Q: How does a minibinder cover a site that combines oily helix and sheet surfaces, a strand's backbone and scattered charges? The target is an NAD(P)H-binding protein from Gammaproteobacteria.

Target: MKTIAVTGATGQFGAIALAKLQEKGANAIALVRNPAKISGAEARAFDYSKVEGQVEALQGVDTLLLVSSSEVGQREVQHKNVIESAKKAGVRHIIYTSLLGATSGNTVGLLADEHIATEQALKASGLTYTILRNGWYTENYTASVPAALGKVRTSS

Starting binder: MSRFEAFMDFVLYVLALRTGPFELPESEEEYEGYSEEVYEFEVFTLAPELPEKLKEYYEKYWEVLSFEVETDGNEIYINIEVRPKKQ

Structure prediction before any mutation:
Amino acid sequence: MKTIAVTGATGQFGAIALAKLQEKGANAIALVRNPAKISGAEARAFDYSKVEGQVEALQGVDTLLLVSSSEVGQREVQHKNVIESAKKAGVRHIIYTSLLGATSGNTVGLLADEHIATEQALKASGLTYTILRNGWYTENYTASVPAALGKVRTSS
Amino acid sequence: MSRFEAFMDFVLYVLALRTGPFELPESEEEYEGYSEEVYEFEVFTLAPELPEKLKEYYEKYWEVLSFEVETDGNEIYINIEVRPKKQ
């Protein structure tokens, strides 16, 4: 069984993804700023903003689920650094979720710019990548939290 | 089922195909009633095995309305439209 690492594992999307991976019997590692906040999974200290230590934290990871950082305006740089660290650590595959585009595609162009820059960095990295976009577009939940996960939608 | 739940299942399917077998989510296990809601996902990937295997999983657990695949060099684009199976 290959090892999955999840960035942002205390954030809304990352925490739920980690919990579901554990429930399904996956070999999942939480990449978080404070590992003490994680129970029931292996946790490693990881900070999007601190390149030092990222390569070490990614040792033995086959697949990285890169959840977008919460620092608006810093995401392009942070994600590019994480991608480079993953490459150096021997990560085989990066899966990137475009949460903002998936749930709020009509909300803000600046958020799209950071996601596009991340996608371009993945394509330029030489790593195998999978970019997941939610193409479902509906109107009313736009500017708050793109990962405003759990709000039920019904299209009529 | 919410958009979040549908997208989370999508992410889990991709992770399972990538990392080897673990239990996959099933749409009917999280479905609390009939919904006509259509969920759309887009994928850009270098993984050549993903289209066939992802389609196999969706056809097993979901009603597949559309599954389109386009290739540009090594990059594969997939557009998926699905809804929960009828009860």

A: It lays its first helix on the nonpolar patch and pairs its first strand with the target's. All structures and mutation effects here are computed predictions, not measurements.

Q: What does M8F/A47E do? Binder Met8 rests against target Phe13, Ile16, Ala17 and Lys20, while loop residue Ala47 grazes target His93.

A: The predicted effect is negative. Phe8 keeps the same partners and Glu47 brushes target Thr128, leaving the cause unclear.

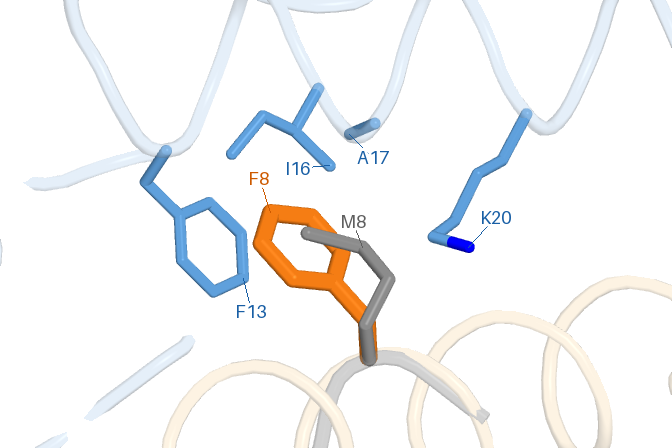
M8F beside target Phe13, Ile16, Ala17 and Lys20, with the old side chain gray, the new one orange and the target blue. Only one of the repeated predictions is pictured each time, with dashes for its possible hydrogen bonds; some don't hold up in repeat predictions, and the text doesn't count them.

Q: And L24F/E37I? These binder loop residues lightly touch target Lys24 and Trp136, respectively.

A: The pair is predicted to be strongly deleterious. Phe24 meets target Lys24 and Ile37 meets target Thr138, but hydrogen bonds from binder Arg18 to target His93 and binder Glu23 to target Lys24 disappear. Added packing may not repay those losses.

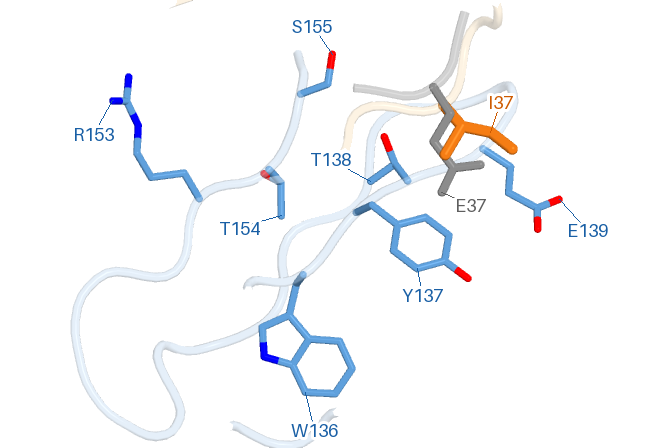
E37I near target Trp136, Thr138 and Glu139.

Q: What about E26K/E40H? Binder Glu26 has no steady contact, and strand residue Glu40 pairs with target Gly135 through its backbone.

A: The predicted effect is positive, and both mutations enter the baseline. His40 keeps the pairing and hydrogen-bonds to target Glu139, while Lys26 makes no lasting contact. Removing an acid near that glutamate may help, though this step cannot divide the credit.

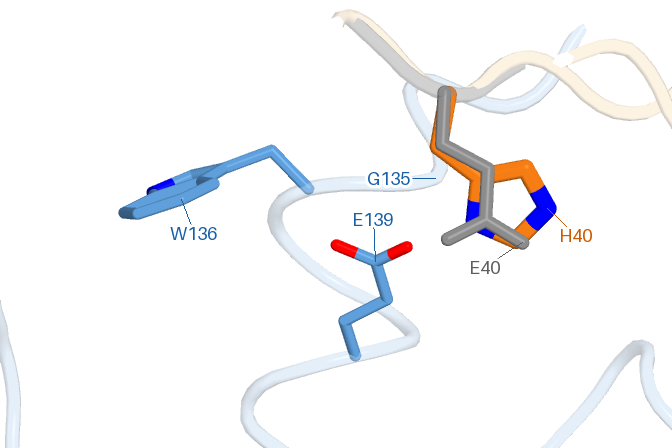
E40H with target Gly135, Trp136 and Glu139.

Q: In the binder's first helix, Arg18 hydrogen-bonds to target His93. How does R18P fare?

A: It has a large negative predicted effect. The bond goes, the binder repositions, and Pro18 only skims target Lys24. Lacking an amide hydrogen, proline probably also disturbs the helix.

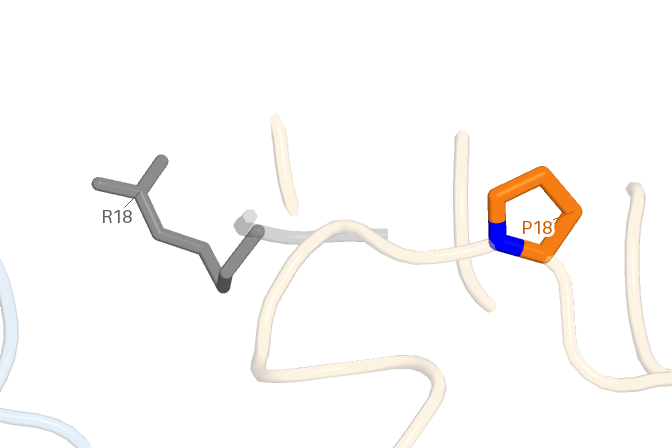
R18P, with the old binder overlaid on the new pose.

Q: Leu12, in the same helix, contacts target Lys20 and Leu21. What follows from L12K?

A: It is predicted to be highly deleterious. Lys12 loses target Leu21 and sits near the like charge of target Lys20. Repulsion and poorer packing plausibly explain the binder's displacement.

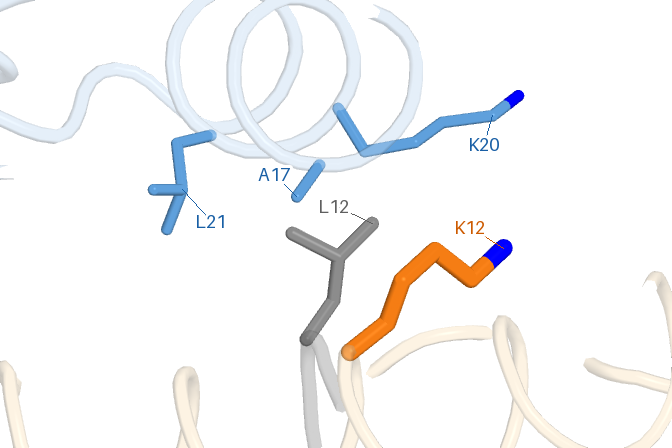
L12K beside target Ala17, Lys20 and Leu21.

Q: And T45Q? Binder strand residue Thr45 hydrogen-bonds to target Thr130 and the backbone of target Tyr129.

A: The predicted effect is strongly negative. Gln45 holds no steady contact, and the binder moves. Threonine's short reach and preference for strands probably suit this close pairing.

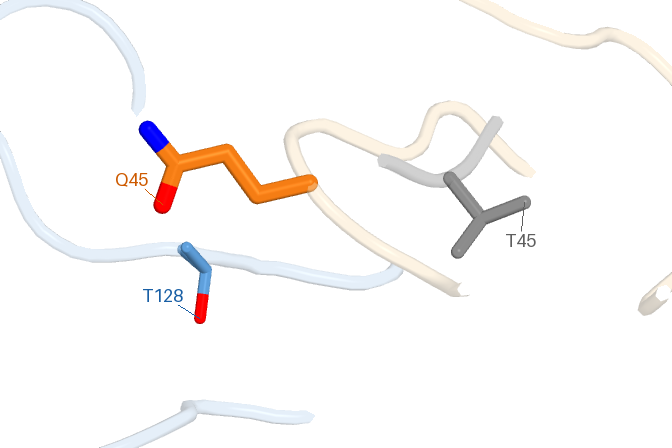
T45Q near target Thr128, with the old binder overlaid on the new pose.

Q: What of N79L, where the binder's third strand has no persistent target contact?

A: It is predicted to be neutral. Leu79 finds no partner either.

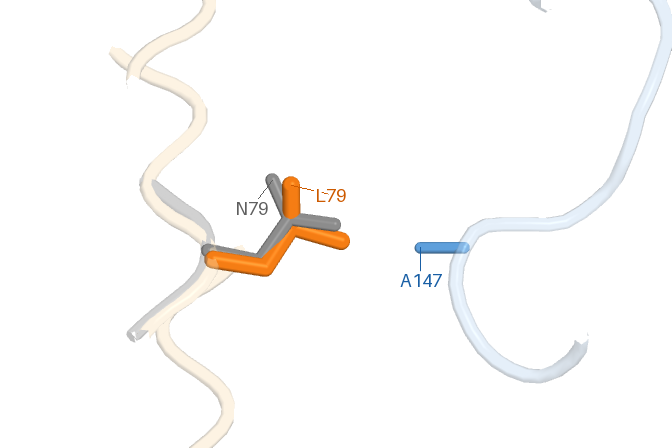
N79L near target Ala147.

Q: How about E42R/L50K? Binder Glu42 forms backbone and salt-bridge links to target Arg133 and hydrogen-bonds to target Thr138. Leu50, in the binder's second helix, grazes target Thr130.

A: Together they are predicted to be deleterious. Arg42 retains the backbone link but faces a like charge, and Lys50 loses touch. Charge reversal is the likely, though unisolated, cause.

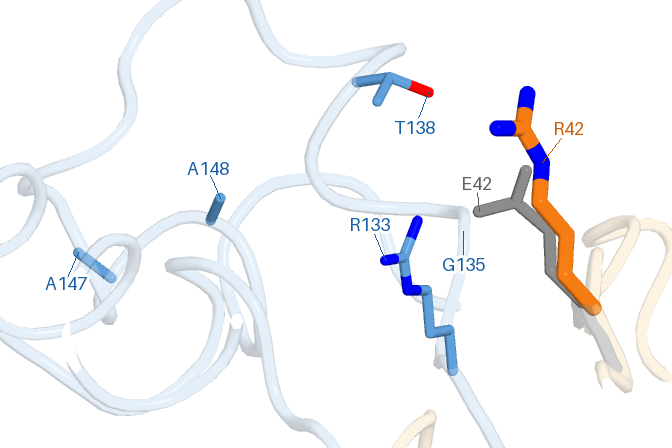
E42R with target Arg133, Gly135 and Thr138.

Q: Binder loop residue Pro21 just reaches target Met1. What does P21A do?

A: This is predicted to be beneficial and joins the baseline. The binder resettles, with Ala21 lightly touching target Met1, Lys2, Ile4 and Ala26. Removing proline's ring may let the loop fit better.

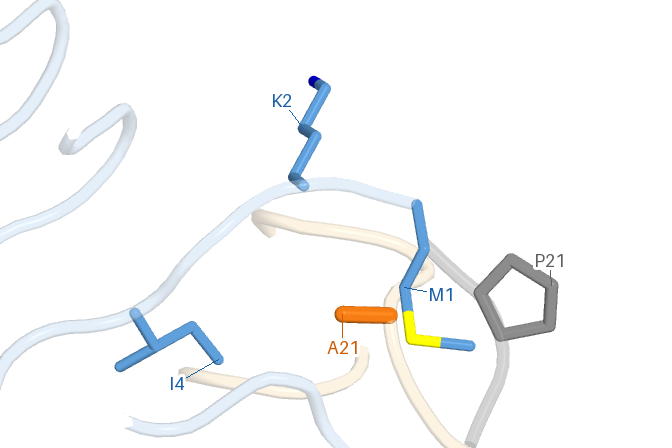
P21A beside target Met1, Lys2 and Ile4.

Q: And F41I/R83K? On the binder's strands, Phe41 brushes target Arg133, Asn134 and Gly135, while Arg83 has no steady partner.

A: The predicted effect is negative. Ile41 grazes only target Arg133, and Lys83 stays unengaged. Losing the ring's coverage may matter, but either mutation could be responsible.

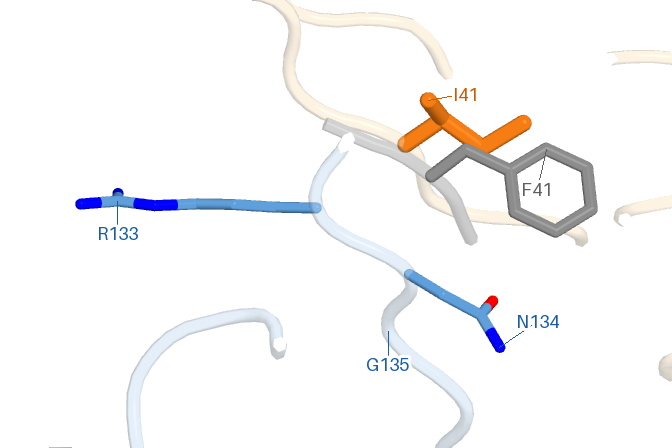
F41I with target Arg133, Asn134 and Gly135.

Q: Binder His40 now lies against target Gly135 and Trp136. What happens with H40G?

A: The predicted effect is neutral. Gly40 makes backbone hydrogen bonds with both, suggesting that the histidine ring is dispensable.

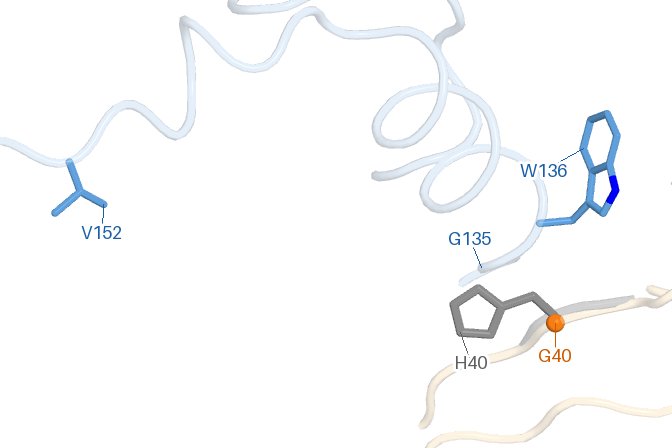
H40G near target Gly135, Trp136 and Val152.

Q: What about A21N/Y39M? Binder Ala21 skims the target's N-terminal residues, and strand residue Tyr39 now lacks steady contact.

A: The combination is predicted to be deleterious. Asn21 hydrogen-bonds to target Lys2's backbone and Met39 remains unengaged. Binder Phe22 loses target Ile4 and binder Arg18 loses target Ile95, possibly offsetting the new bond.

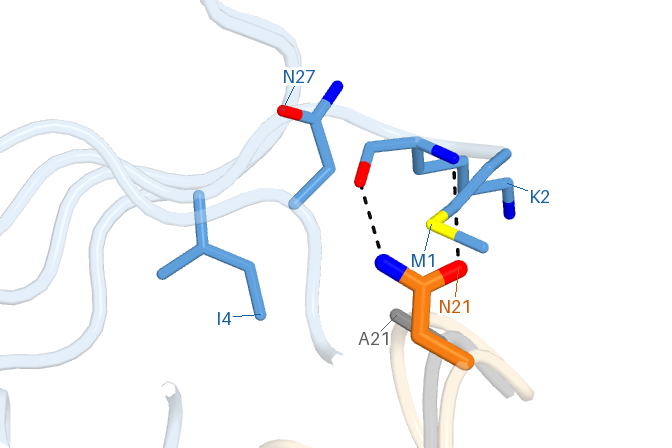
A21N beside target Met1, Lys2, Ile4 and Asn27.

Q: And F41Y, at the binder ring that brushes target Arg133 through Gly135?

A: The predicted effect is neutral. Tyr41 settles against target Asn134, so another aromatic ring seems acceptable.

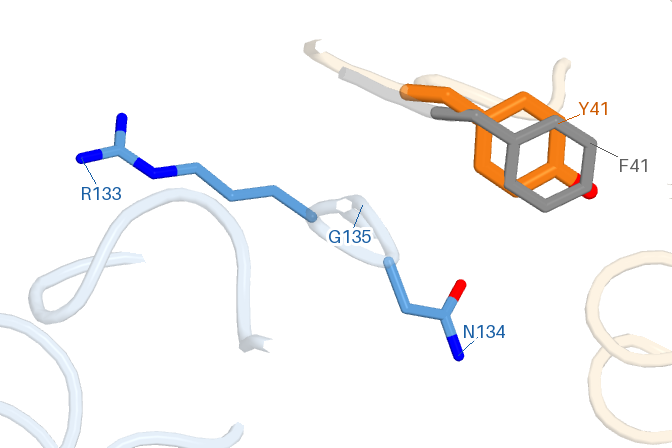
F41Y with target Arg133, Asn134 and Gly135.

Q: How does H40E fare, replacing the binder histidine that contacts target Gly135 and Trp136?

A: Its predicted effect is negative. Glu40 keeps the backbone pairing but loses target Trp136. Since glycine is tolerated, an acid near target Glu139 is a likelier problem than the missing ring.

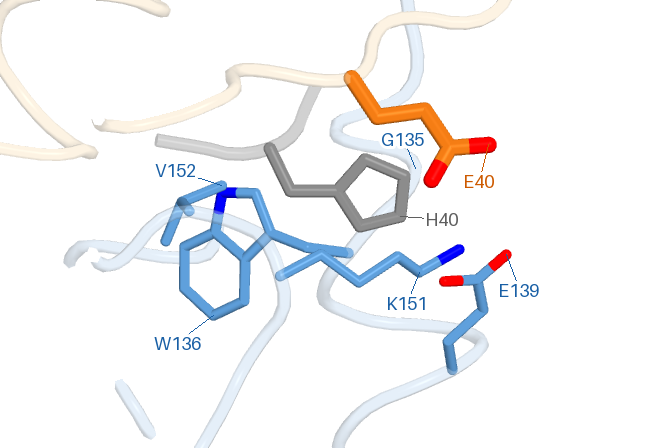
H40E near target Gly135, Trp136 and Glu139.

Q: Glu81, on the binder's third strand, grazes target Leu149. What does E81L do?

A: It is predicted to be neutral. Leu81 makes no lasting contact, so its oily surface apparently goes unused.

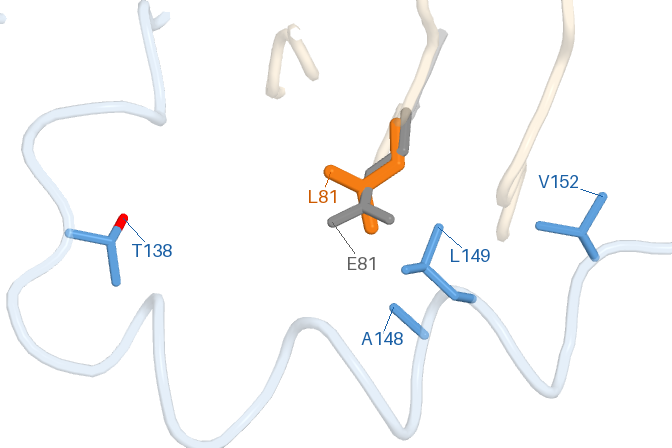
E81L near target Thr138, Ala148, Leu149 and Val152.

Q: And F7L/V43I? Binder helix residue Phe7 spans target Phe13, Thr97, Leu100 and Leu132 through Asn134. Binder Val43 meets target Leu132.

A: The predicted effect is negative. Ile43 keeps its partner, while Leu7 reaches only target Phe13, Asn134 and Trp136. The smaller side chain probably underfills the pocket, though its effect is not isolated.

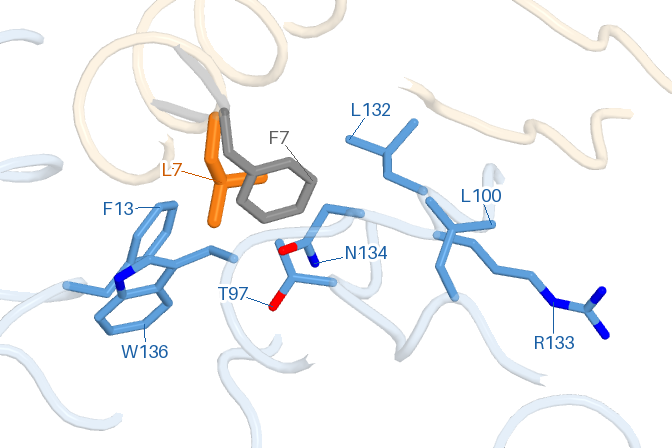
F7L among target Phe13, Thr97, Leu100 and Leu132.

Q: What about F7H/M8V? Binder Phe7 fills that pocket, and Met8 lies along the target helix from Phe13 to Lys20.

A: This pair is predicted to be deleterious. The binder shifts, and Val8 keeps methionine's partners while His7 meets target Asn134, Gly135 and Trp136. Lost hydrophobic packing may contribute, as may valine's weak helix preference.

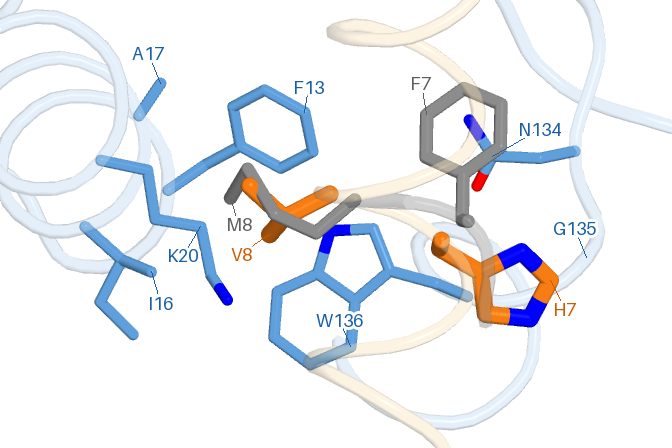
F7H/M8V with target Phe13, Ile16, Ala17, Lys20, Asn134 and Trp136.

Q: Which design comes out best?

A: The one carrying P21A/E26K/E40H, with a confidently predicted interface and a large computed improvement over the start.

Final binder: MSRFEAFMDFVLYVLALRTGAFELPKSEEEYEGYSEEVYHFEVFTLAPELPEKLKEYYEKYWEVLSFEVETDGNEIYINIEVRPKKQ

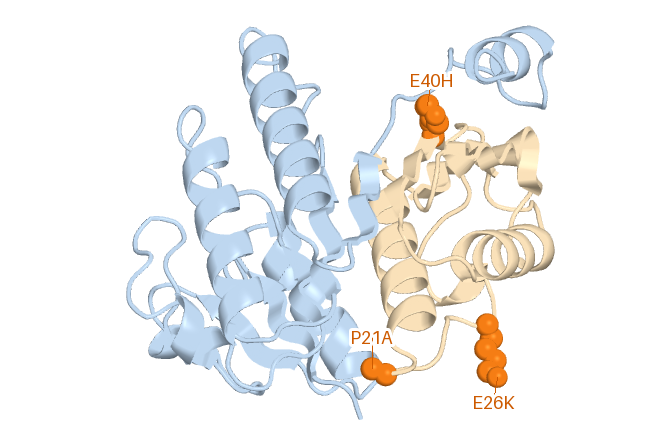
The final complex, target pale blue and binder pale orange, with changed side chains as orange spheres.

Q: What does this target want from a binder?

A: The predictions favor a hydrophobic helix face, with binder Phe7, Met8, Val11, Leu12 and Leu15 covering the patch around target Phe13, Leu21, Ile95 and Leu132. Binder Arg18 adds a hydrogen bond to target His93, followed by a loop where Ala21 outperforms proline and Phe22 supplies packing.

Along the paired strand, they favor binder histidine or glycine at 40, an aromatic at 41, glutamate at 42 facing target Arg133, and threonine at 45 facing target Thr130. Binder Glu75 also bridges to target Lys123, though no mutation tests it. They disfavor proline in the helix, lysine at 12, glutamate at 40 and glutamine at 45 and, less certainly, arginine at 42 or a smaller side chain at 7.